Nanobody design against an Atribacteria tetratricopeptide repeat protein

The target is a tetratricopeptide repeat protein from Atribacteria bacterium.

Target sequence: MKALDLATSSSSPPSGNTGIIIYLNTRIGYIYYEKKKYSQAIKYLEKAEVMSPHYLEAVYYLGLSYDKIGEKEKARKFLSRVIELAPQSEFAQEAEKKLKKFE

Starting nanobody, numbered sequentially along the chain: QVQLQESGGGLVQAGGSLRLSCKASGIIVYYYDVTWYRQAPGKERELVALINPQGYSITVDSVKGRFTISRDNVQNTVYLEMNNLKPEDTAVYYCNAESLVPKREYWGQGTQVTVSS

Here is the predicted structure of the unmutated complex.
């Protein structure tokens, strides 16, 4: 929703704003994830993660997407990073639940 | 019960300044992407600024350098400082809080900003 709003509401094109690029790639990746297009989700989520390794939404969905394509070790890596970065967040609680299902 | 309450709007002369507040109850705003949107009469709602849980902020080019989004975690409030206001900034400003983990979205009821020439 917010990514679509950005794409359709600006009177001038977004310029080299790193924060907007991180946000848009994360939301596009999320949309692909919801459509079960996990390889495409990974493509966009990795762009956001490379630019901001601490952007928890991107890191979380990157972990989920790797799980969905059978890359369990990468999934564990990214979900564990969520817990390490924000151990008392709702993100960490959800990541812990997902990691327990890997056992 | 989750509530986002905007305040701080009003009538201001071009070149002036306003600070909008979005006070949250029922959620901890720190864990949400908080966004200011605006909607001018007859126009579609547009994103103005966003702050994420890590404190990264985004402003759109049309307000870059004039508007600053910030967050006060003690007051559970997000602000939009608007400087050098122009008539084109006239709109109803809405606060939105969104999280994808878990999937949640909340809207405030809006505050009017009117910039006269």
């Amino acid at each position: 929703m917010k990514a679509l709003d950005l794409a359709t509401s600006s009177s001038s094109p977004p310029s080299g704003n790193t924060g907007i690029i991180i946000y848009l790639n994360t939301r596009i990746g999320y949309i692909y994830y919801e459509k079960k297009k996990y390889s495409q989700a990974i493509k966009y989520l990795e762009k956001a993660e490379v630019m901001s390794p601490h952007y928890l939404e991107a890191v979380y969905y990157l972990g989920l997407s790797y799980d969905k394509i059978g890359e369990k070790e990468k999934a564990r890596k990214f979900l564990s990073r969520v817990i390490e970065l924000a151990p008392q967040s709702e993100f960490a609680q959800e990541a812990e639940k997902k990691l327990k299902k890997f056992e | 019960q989750v509530q986002l309450q905007e305040s701080g709007g009003g009538l201001v002369q071009a070149g002036g300044s306003l600070r909008l507040s979005c006070k949250a109850s029922g959620i901890i705003v720190y864990y949400y992407d908080v966004t200011w949107y605006r909607q001018a009469p007859g126009k579609e709602r547009e994103l103005v600024a966003l702050i994420n849980p890590q404190g990264y902020s985004i402003t759109v080019d049309s307000v870059k350098g004039r508007f600053t989004i910030s967050r006060d975690n003690v007051q559970n409030t997000v602000y939009l400082e608007m400087n050098n206001l122009k008539p084109e900034d006239t709109a109803v400003y809405y606060c939105n809080a969104e999280s994808l983990v878990p999937k949640r979205e909340y809207w405030g009821q809006g505050t009017q900003v009117t910039v006269s020439s």

All structures and effects on binding described here are computed predictions, not measurements.

1. P102R replaces a proline in CDR3 of the starting design, which has no reliable placement on the target. The modelled interface improves greatly, and this mutant becomes the incumbent. Arg102 lies against target Glu90 and forms a salt bridge with it. The charge pair probably helps locate the loop, though freeing the backbone from proline may also contribute.

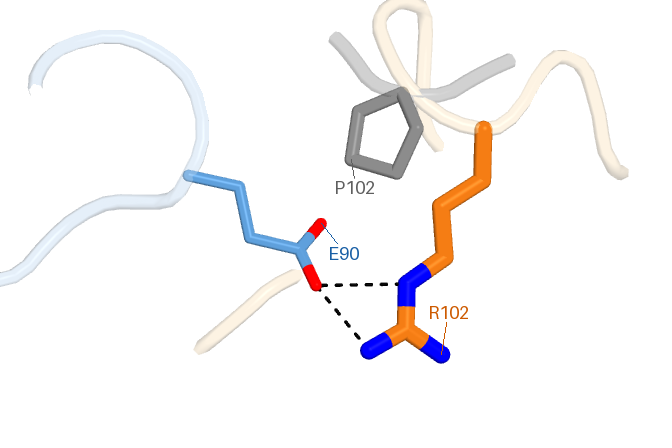
P102R beside target Glu90, with the old side chain gray, the new one orange and the target residue blue. Only one of the repeated predictions is pictured each time, with dashes for its possible hydrogen bonds; a bond that most other predictions lack is treated as absent in the text.

2. E98D+S99R changes two CDR3 residues: Glu98, salt-bridged to target Arg27, and Ser99, which grazes target Glu90. Computed binding goes down sharply, and neither mutation is kept. The mutant has no dependable pose to inspect. Aspartate may be too short for the bridge, or arginine too large for position 99.

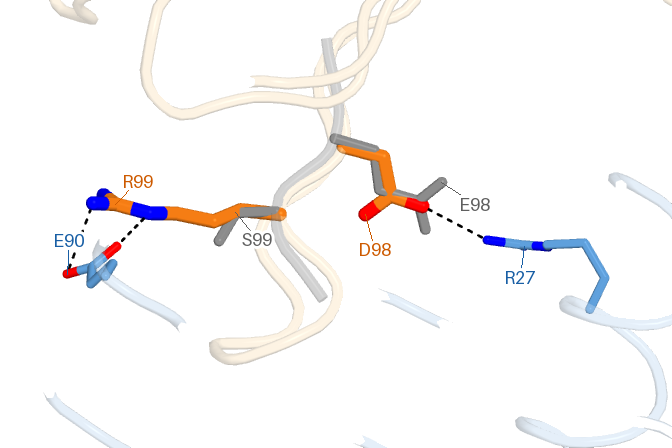
E98D+S99R with target Arg27 and Glu90.

3. Y56P+R102Q replaces CDR2 Tyr56, which hydrogen-bonds to target Ser52 and rests on target Tyr55, along with the arginine paired with target Glu90. The pair is predicted to weaken binding, so the incumbent stays. In a shifted pose, Pro56 meets target Gly19, while Gln102 touches Glu90 without a salt bridge. Losing either the aromatic ring or the charge could account for the decline.

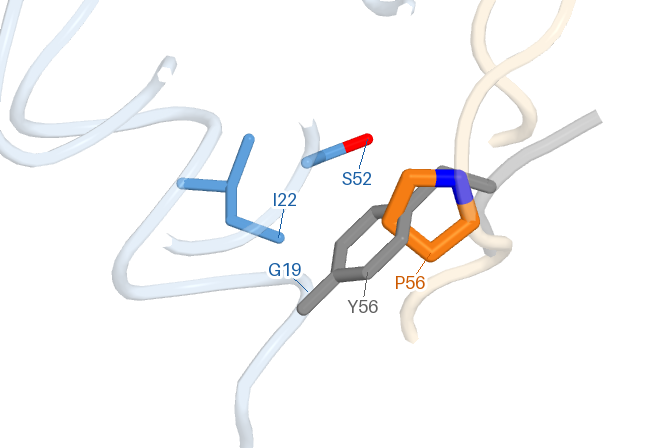
Y56P with target Gly19, Ile22 and Ser52, the old binder laid onto the new pose.

4. P53I+L100W alters CDR2 Pro53, which skims target Leu56, Glu57 and Phe91, and CDR3 Leu100, which sits against target Tyr30, Glu57, Tyr61 and Phe91. Computed binding goes up, and both mutations are carried forward. Ile53 packs against Leu56 and Phe91. Trp100 keeps the leucine's partners, including a backbone hydrogen bond to Tyr61, and extends to target Thr26 and Arg27. Both larger side chains plausibly fill space better, though their shares cannot be separated.

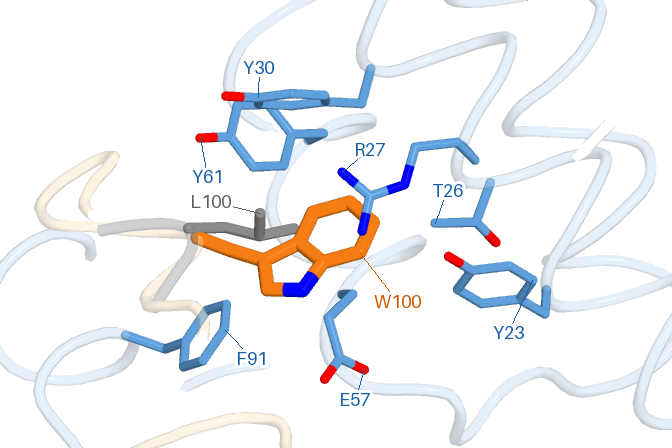
L100W among target Tyr23, Thr26, Arg27, Tyr30, Glu57, Tyr61 and Phe91.

5. R102K+K103V changes neighboring CDR3 residues that form salt bridges with target Glu90 and Glu34, respectively. The modelled interface deteriorates badly, and the mutant is dropped. Lys102 pairs with target Glu94 instead, and Val103 only brushes target Tyr30. Giving up both original charge pairs is the likely cost, and the new one does not appear to compensate.

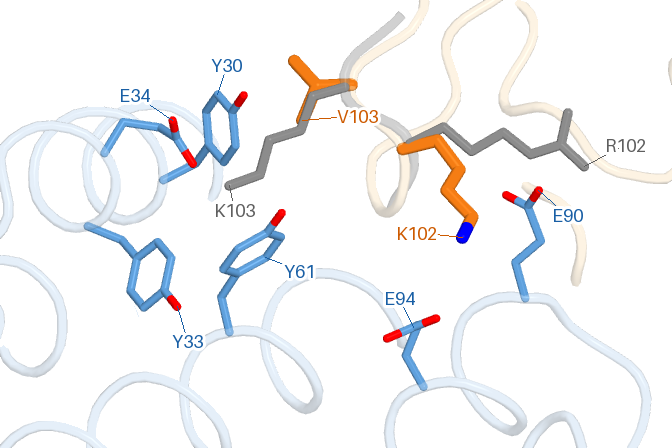
R102K+K103V with target residues including Tyr30, Glu34, Glu90 and Glu94.

6. L50W enlarges a CDR2 leucine that rests on target Tyr23. This is expected to hurt considerably, so leucine stays. Trp50 still touches Tyr23, but the pose moves: binder Leu47 leaves that tyrosine, and binder Ile53 leaves target Leu56. The indole seems too bulky to fit without displacing other contacts.

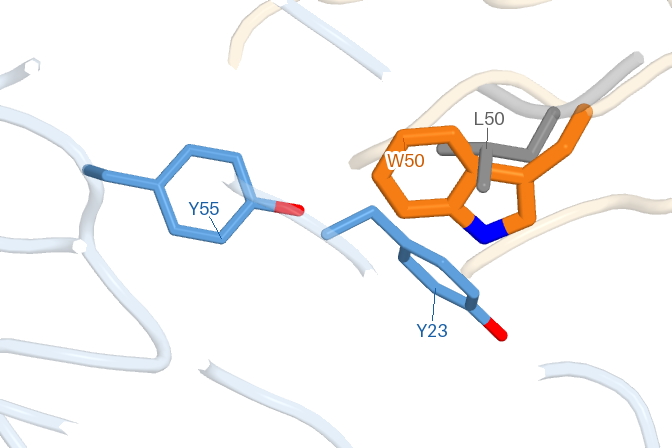
L50W with target Tyr23 and Tyr55.

7. W100G removes the CDR3 side chain lying against target Thr26, Arg27, Tyr30, Glu57, Tyr61 and Phe91. Computed binding falls steeply, and the incumbent stands. Gly100 retains only the backbone hydrogen bond to Tyr61, and the binder shifts. This lone mutation suggests that filling the aromatic-rich patch matters, although glycine may also loosen the loop.

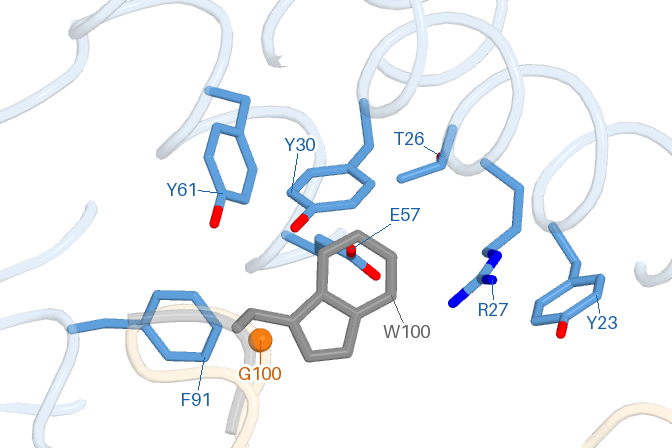
W100G among target Tyr23, Thr26, Arg27, Tyr30, Glu57, Tyr61 and Phe91.

8. Y56H+E98N exchanges the CDR2 tyrosine resting on target Tyr55 and the CDR3 glutamate paired with target Arg27. The modelled interface deteriorates, and both mutations are discarded. With the pose shifted, His56 makes only faint contact with target Ser12, while Asn98 touches and hydrogen-bonds to Arg27. A neutral amide is probably a poorer partner for arginine than a carboxylate, but the lost ring packing may matter too.

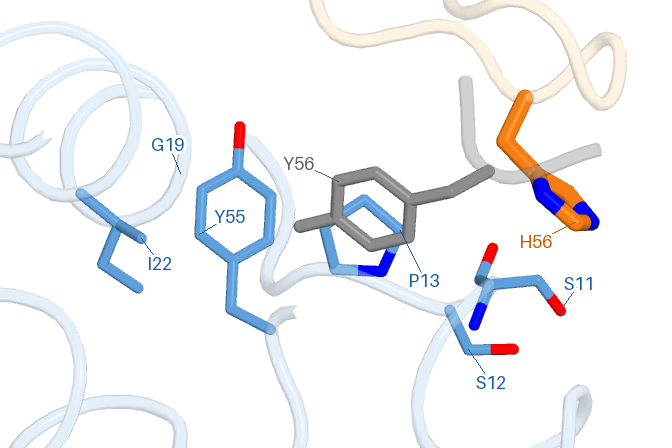
Y56H with target residues including Ser12, Pro13 and Tyr55.

9. N52E+I53T acts on CDR2, where Asn52 hydrogen-bonds to target Glu57 and Ile53 contacts target Leu56 and Phe91. It is predicted to weaken binding severely and is not kept. No reliable pose emerges. Glu52 might repel Glu57, and threonine would offer less nonpolar surface to the isoleucine's partners.

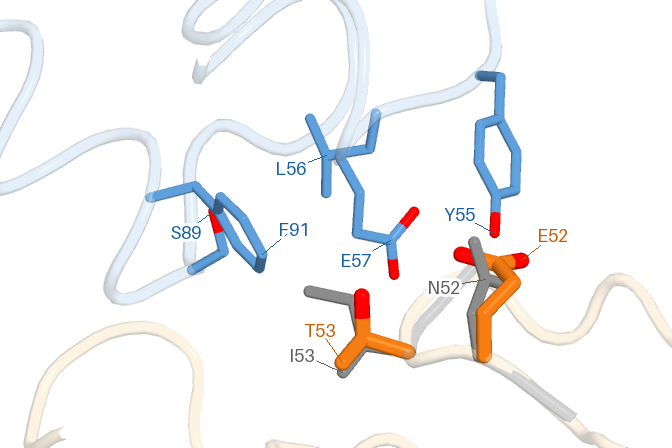
N52E+I53T laid onto the earlier design's pose, with target Tyr55, Leu56, Glu57, Ser89 and Phe91.

10. R102N replaces only the CDR3 arginine that bridges to target Glu90. Computed binding goes down, so arginine remains. Asn102 hydrogen-bonds to Glu90, but the binder moves, and its Leu47 and Leu50 come off target Tyr23. The site appears to prefer arginine's reach and charge to a hydrogen bond alone.

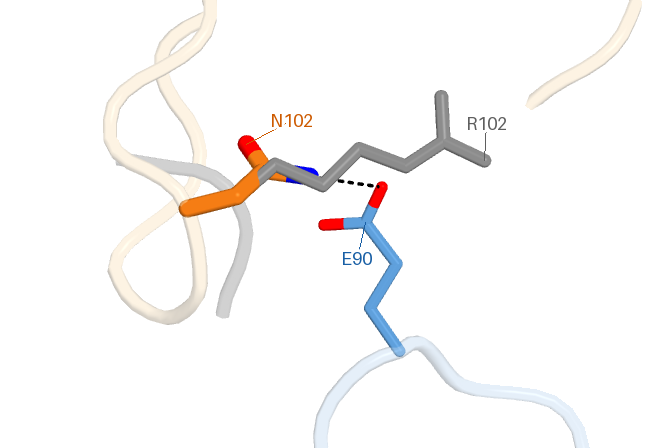
R102N with target Glu90.

11. I58L+V101M changes CDR2 Ile58, which lies on target Gly19, Ile20 and Tyr23, and CDR3 Val101, which lies on target Tyr60, Glu90 and Phe91. The combination is expected to hurt, leaving the incumbent in place. Both new residues keep those partners, and Met101 also reaches target Glu94. However, binder Trp100 loses Phe91 and its backbone hydrogen bond to target Tyr61, and binder Lys103 stops packing against target Glu34. The longer methionine may nudge its neighbors out of position.

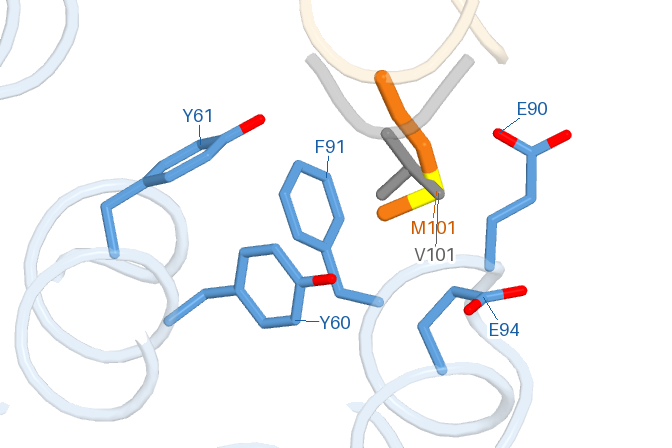
V101M with target Tyr60, Tyr61, Glu90, Phe91 and Glu94.

12. Q54K+E98R replaces CDR2 Gln54, which hydrogen-bonds to the backbone of target His54 and Leu56, and CDR3 Glu98, the partner of target Arg27. A large drop in computed binding follows, and the mutant is set aside. Its placement is too uncertain to assign contacts. Arg98 would presumably repel Arg27, and lysine cannot reproduce the hydrogen bonding of glutamine's amide.

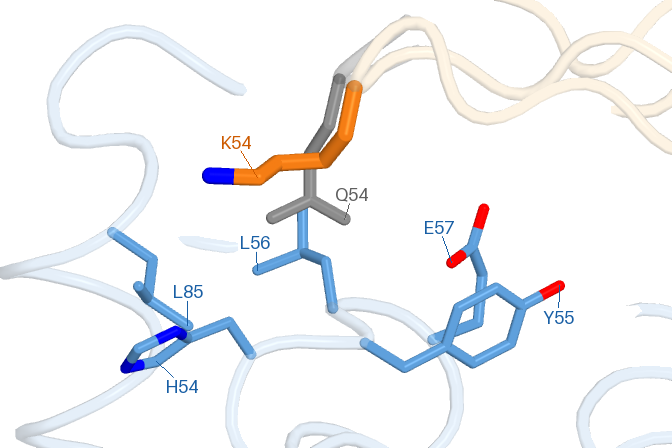
Q54K with target His54, Tyr55, Leu56, Glu57 and Leu85.

13. I58A+V101L shortens the CDR2 isoleucine on target Gly19, Ile20 and Tyr23 and lengthens the CDR3 valine on target Tyr60, Glu90 and Phe91. This is predicted to strengthen binding greatly, and the mutant becomes the incumbent. Leu101 keeps the valine's partners, while Ala58 sits against target Ser15, Gly19 and Ile20. The pose shifts, bringing binder Asp33 and Thr35 onto Tyr23 and binder Tyr31 onto Glu90. Binder Asn52 leaves target Glu57 and binder Ile53 leaves target Leu56, so those contacts seem dispensable. Alanine may allow a closer approach, or leucine may fit its patch better; neither is tested alone.

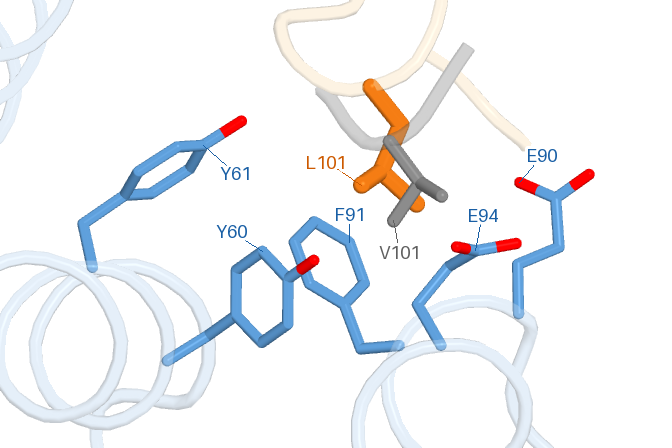
V101L with target Tyr60, Tyr61, Glu90, Phe91 and Glu94.

14. L50F+T59Q alters CDR2 at Leu50, against target Tyr23, and Thr59, whose backbone hydrogen-bonds to that of target Ser15 and Asn17. The modelled interface deteriorates, and the incumbent holds. Phe50 spreads over target Gly19, Ile20 and Tyr23, but binder Asp33 and Thr35 lose Tyr23. Gln59 bonds to Asn17 and no longer to Ser15. As with L50W, a ring may crowd this site, though the lost backbone bond could share the blame.

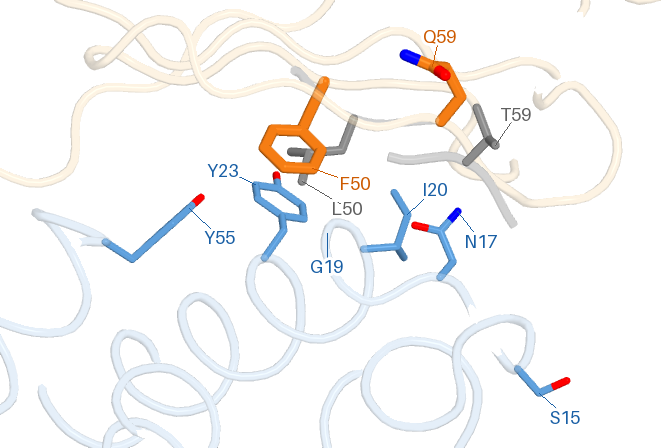
L50F+T59Q with target Ser15, Asn17, Gly19, Ile20, Tyr23 and Tyr55.

15. Y31L+S57T changes CDR1 Tyr31, which leans on target Glu90, and CDR2 Ser57, which hardly reaches target Pro14 and Ser15. Computed binding is essentially unchanged, and the incumbent is retained. Leu31 has no consistent target contact, and Thr57 is as peripheral as the serine. Both positions probably contribute little.

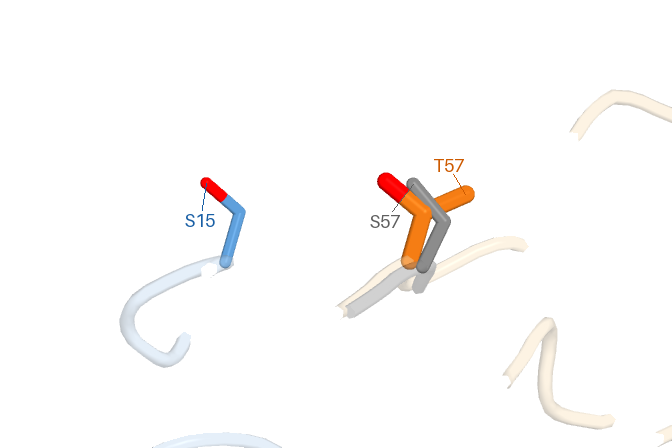
S57T with target Ser15.

16. L50M+Y56W replaces two CDR2 residues: Leu50, on target Tyr23, and Tyr56, which touches target Ser12, Pro13 and Tyr55 and hydrogen-bonds to the backbone of target Ser11. The modelled interface holds about level, and neither mutation is adopted. Met50 stays on Tyr23, while Trp56 lies against target Pro13, His54 and Tyr55. Flexible methionine seems to fit where rings do not, and tryptophan's packing may offset the lost hydrogen bond.

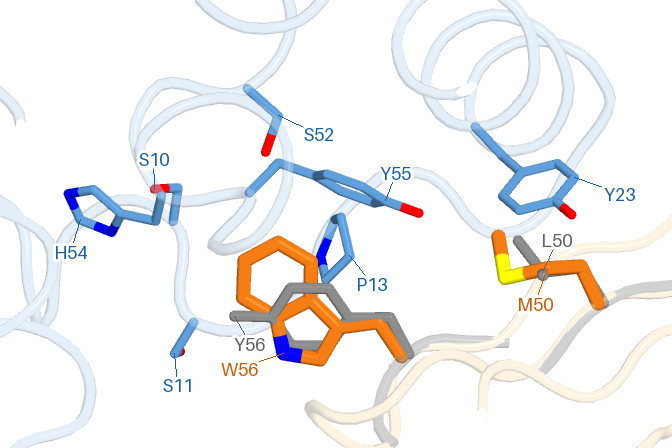
L50M+Y56W with target residues including Ser11, Pro13, Tyr23, His54 and Tyr55.

The best design overall is mutant 13, carrying P53I+I58A+L100W+V101L+P102R. Its interface is confidently modelled, and its predicted binding is far better than that of the starting nanobody.

Final sequence: QVQLQESGGGLVQAGGSLRLSCKASGIIVYYYDVTWYRQAPGKERELVALINIQGYSATVDSVKGRFTISRDNVQNTVYLEMNNLKPEDTAVYYCNAESWLRKREYWGQGTQVTVSS

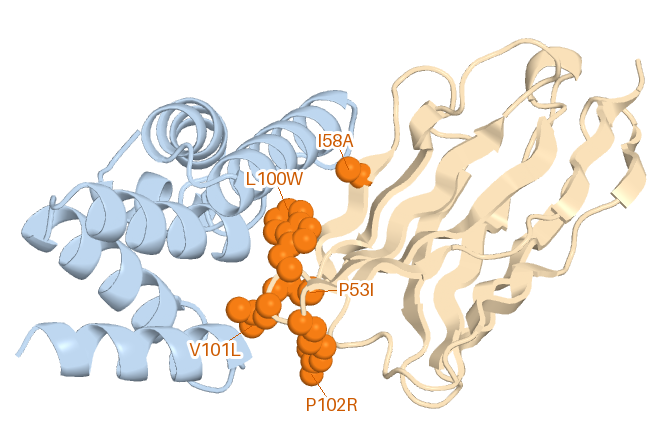
The final complex, with the target pale blue, the binder pale orange and side chains that differ from the start as orange spheres.

Against this target, the predictions favor a CDR3 with a hydrophobic center flanked by complementary charges. Binder Trp100 covers the helical surface around target Tyr23, Arg27, Tyr30 and Tyr61, while binder Leu101 meets target Tyr60 and Phe91. Binder Glu98 and Glu105 pair with target Arg27, binder Arg102 with target Glu90, and binder Lys103 with target Glu34. Single mutations support a large side chain at 100 and arginine at 102. The evidence for 98, 101 and 103 comes from paired mutations, and 105 is untested.

In CDR2, the predictions favor a nonaromatic hydrophobic residue at 50, neutral amides at 52 and 54, isoleucine at 53, a large aromatic at 56 and alanine at 58, with the backbone of 59 bonded to the target loop at Ser15 and Asn17. Most of these preferences also rest on paired mutations. Binder positions 31 and 57 look tolerant. The predictions argue against rings at 50, glycine at 100 and a short neutral residue at 102, and, less directly, against disturbing the other CDR3 salt bridges or adding like charges opposite target Arg27 and Glu57.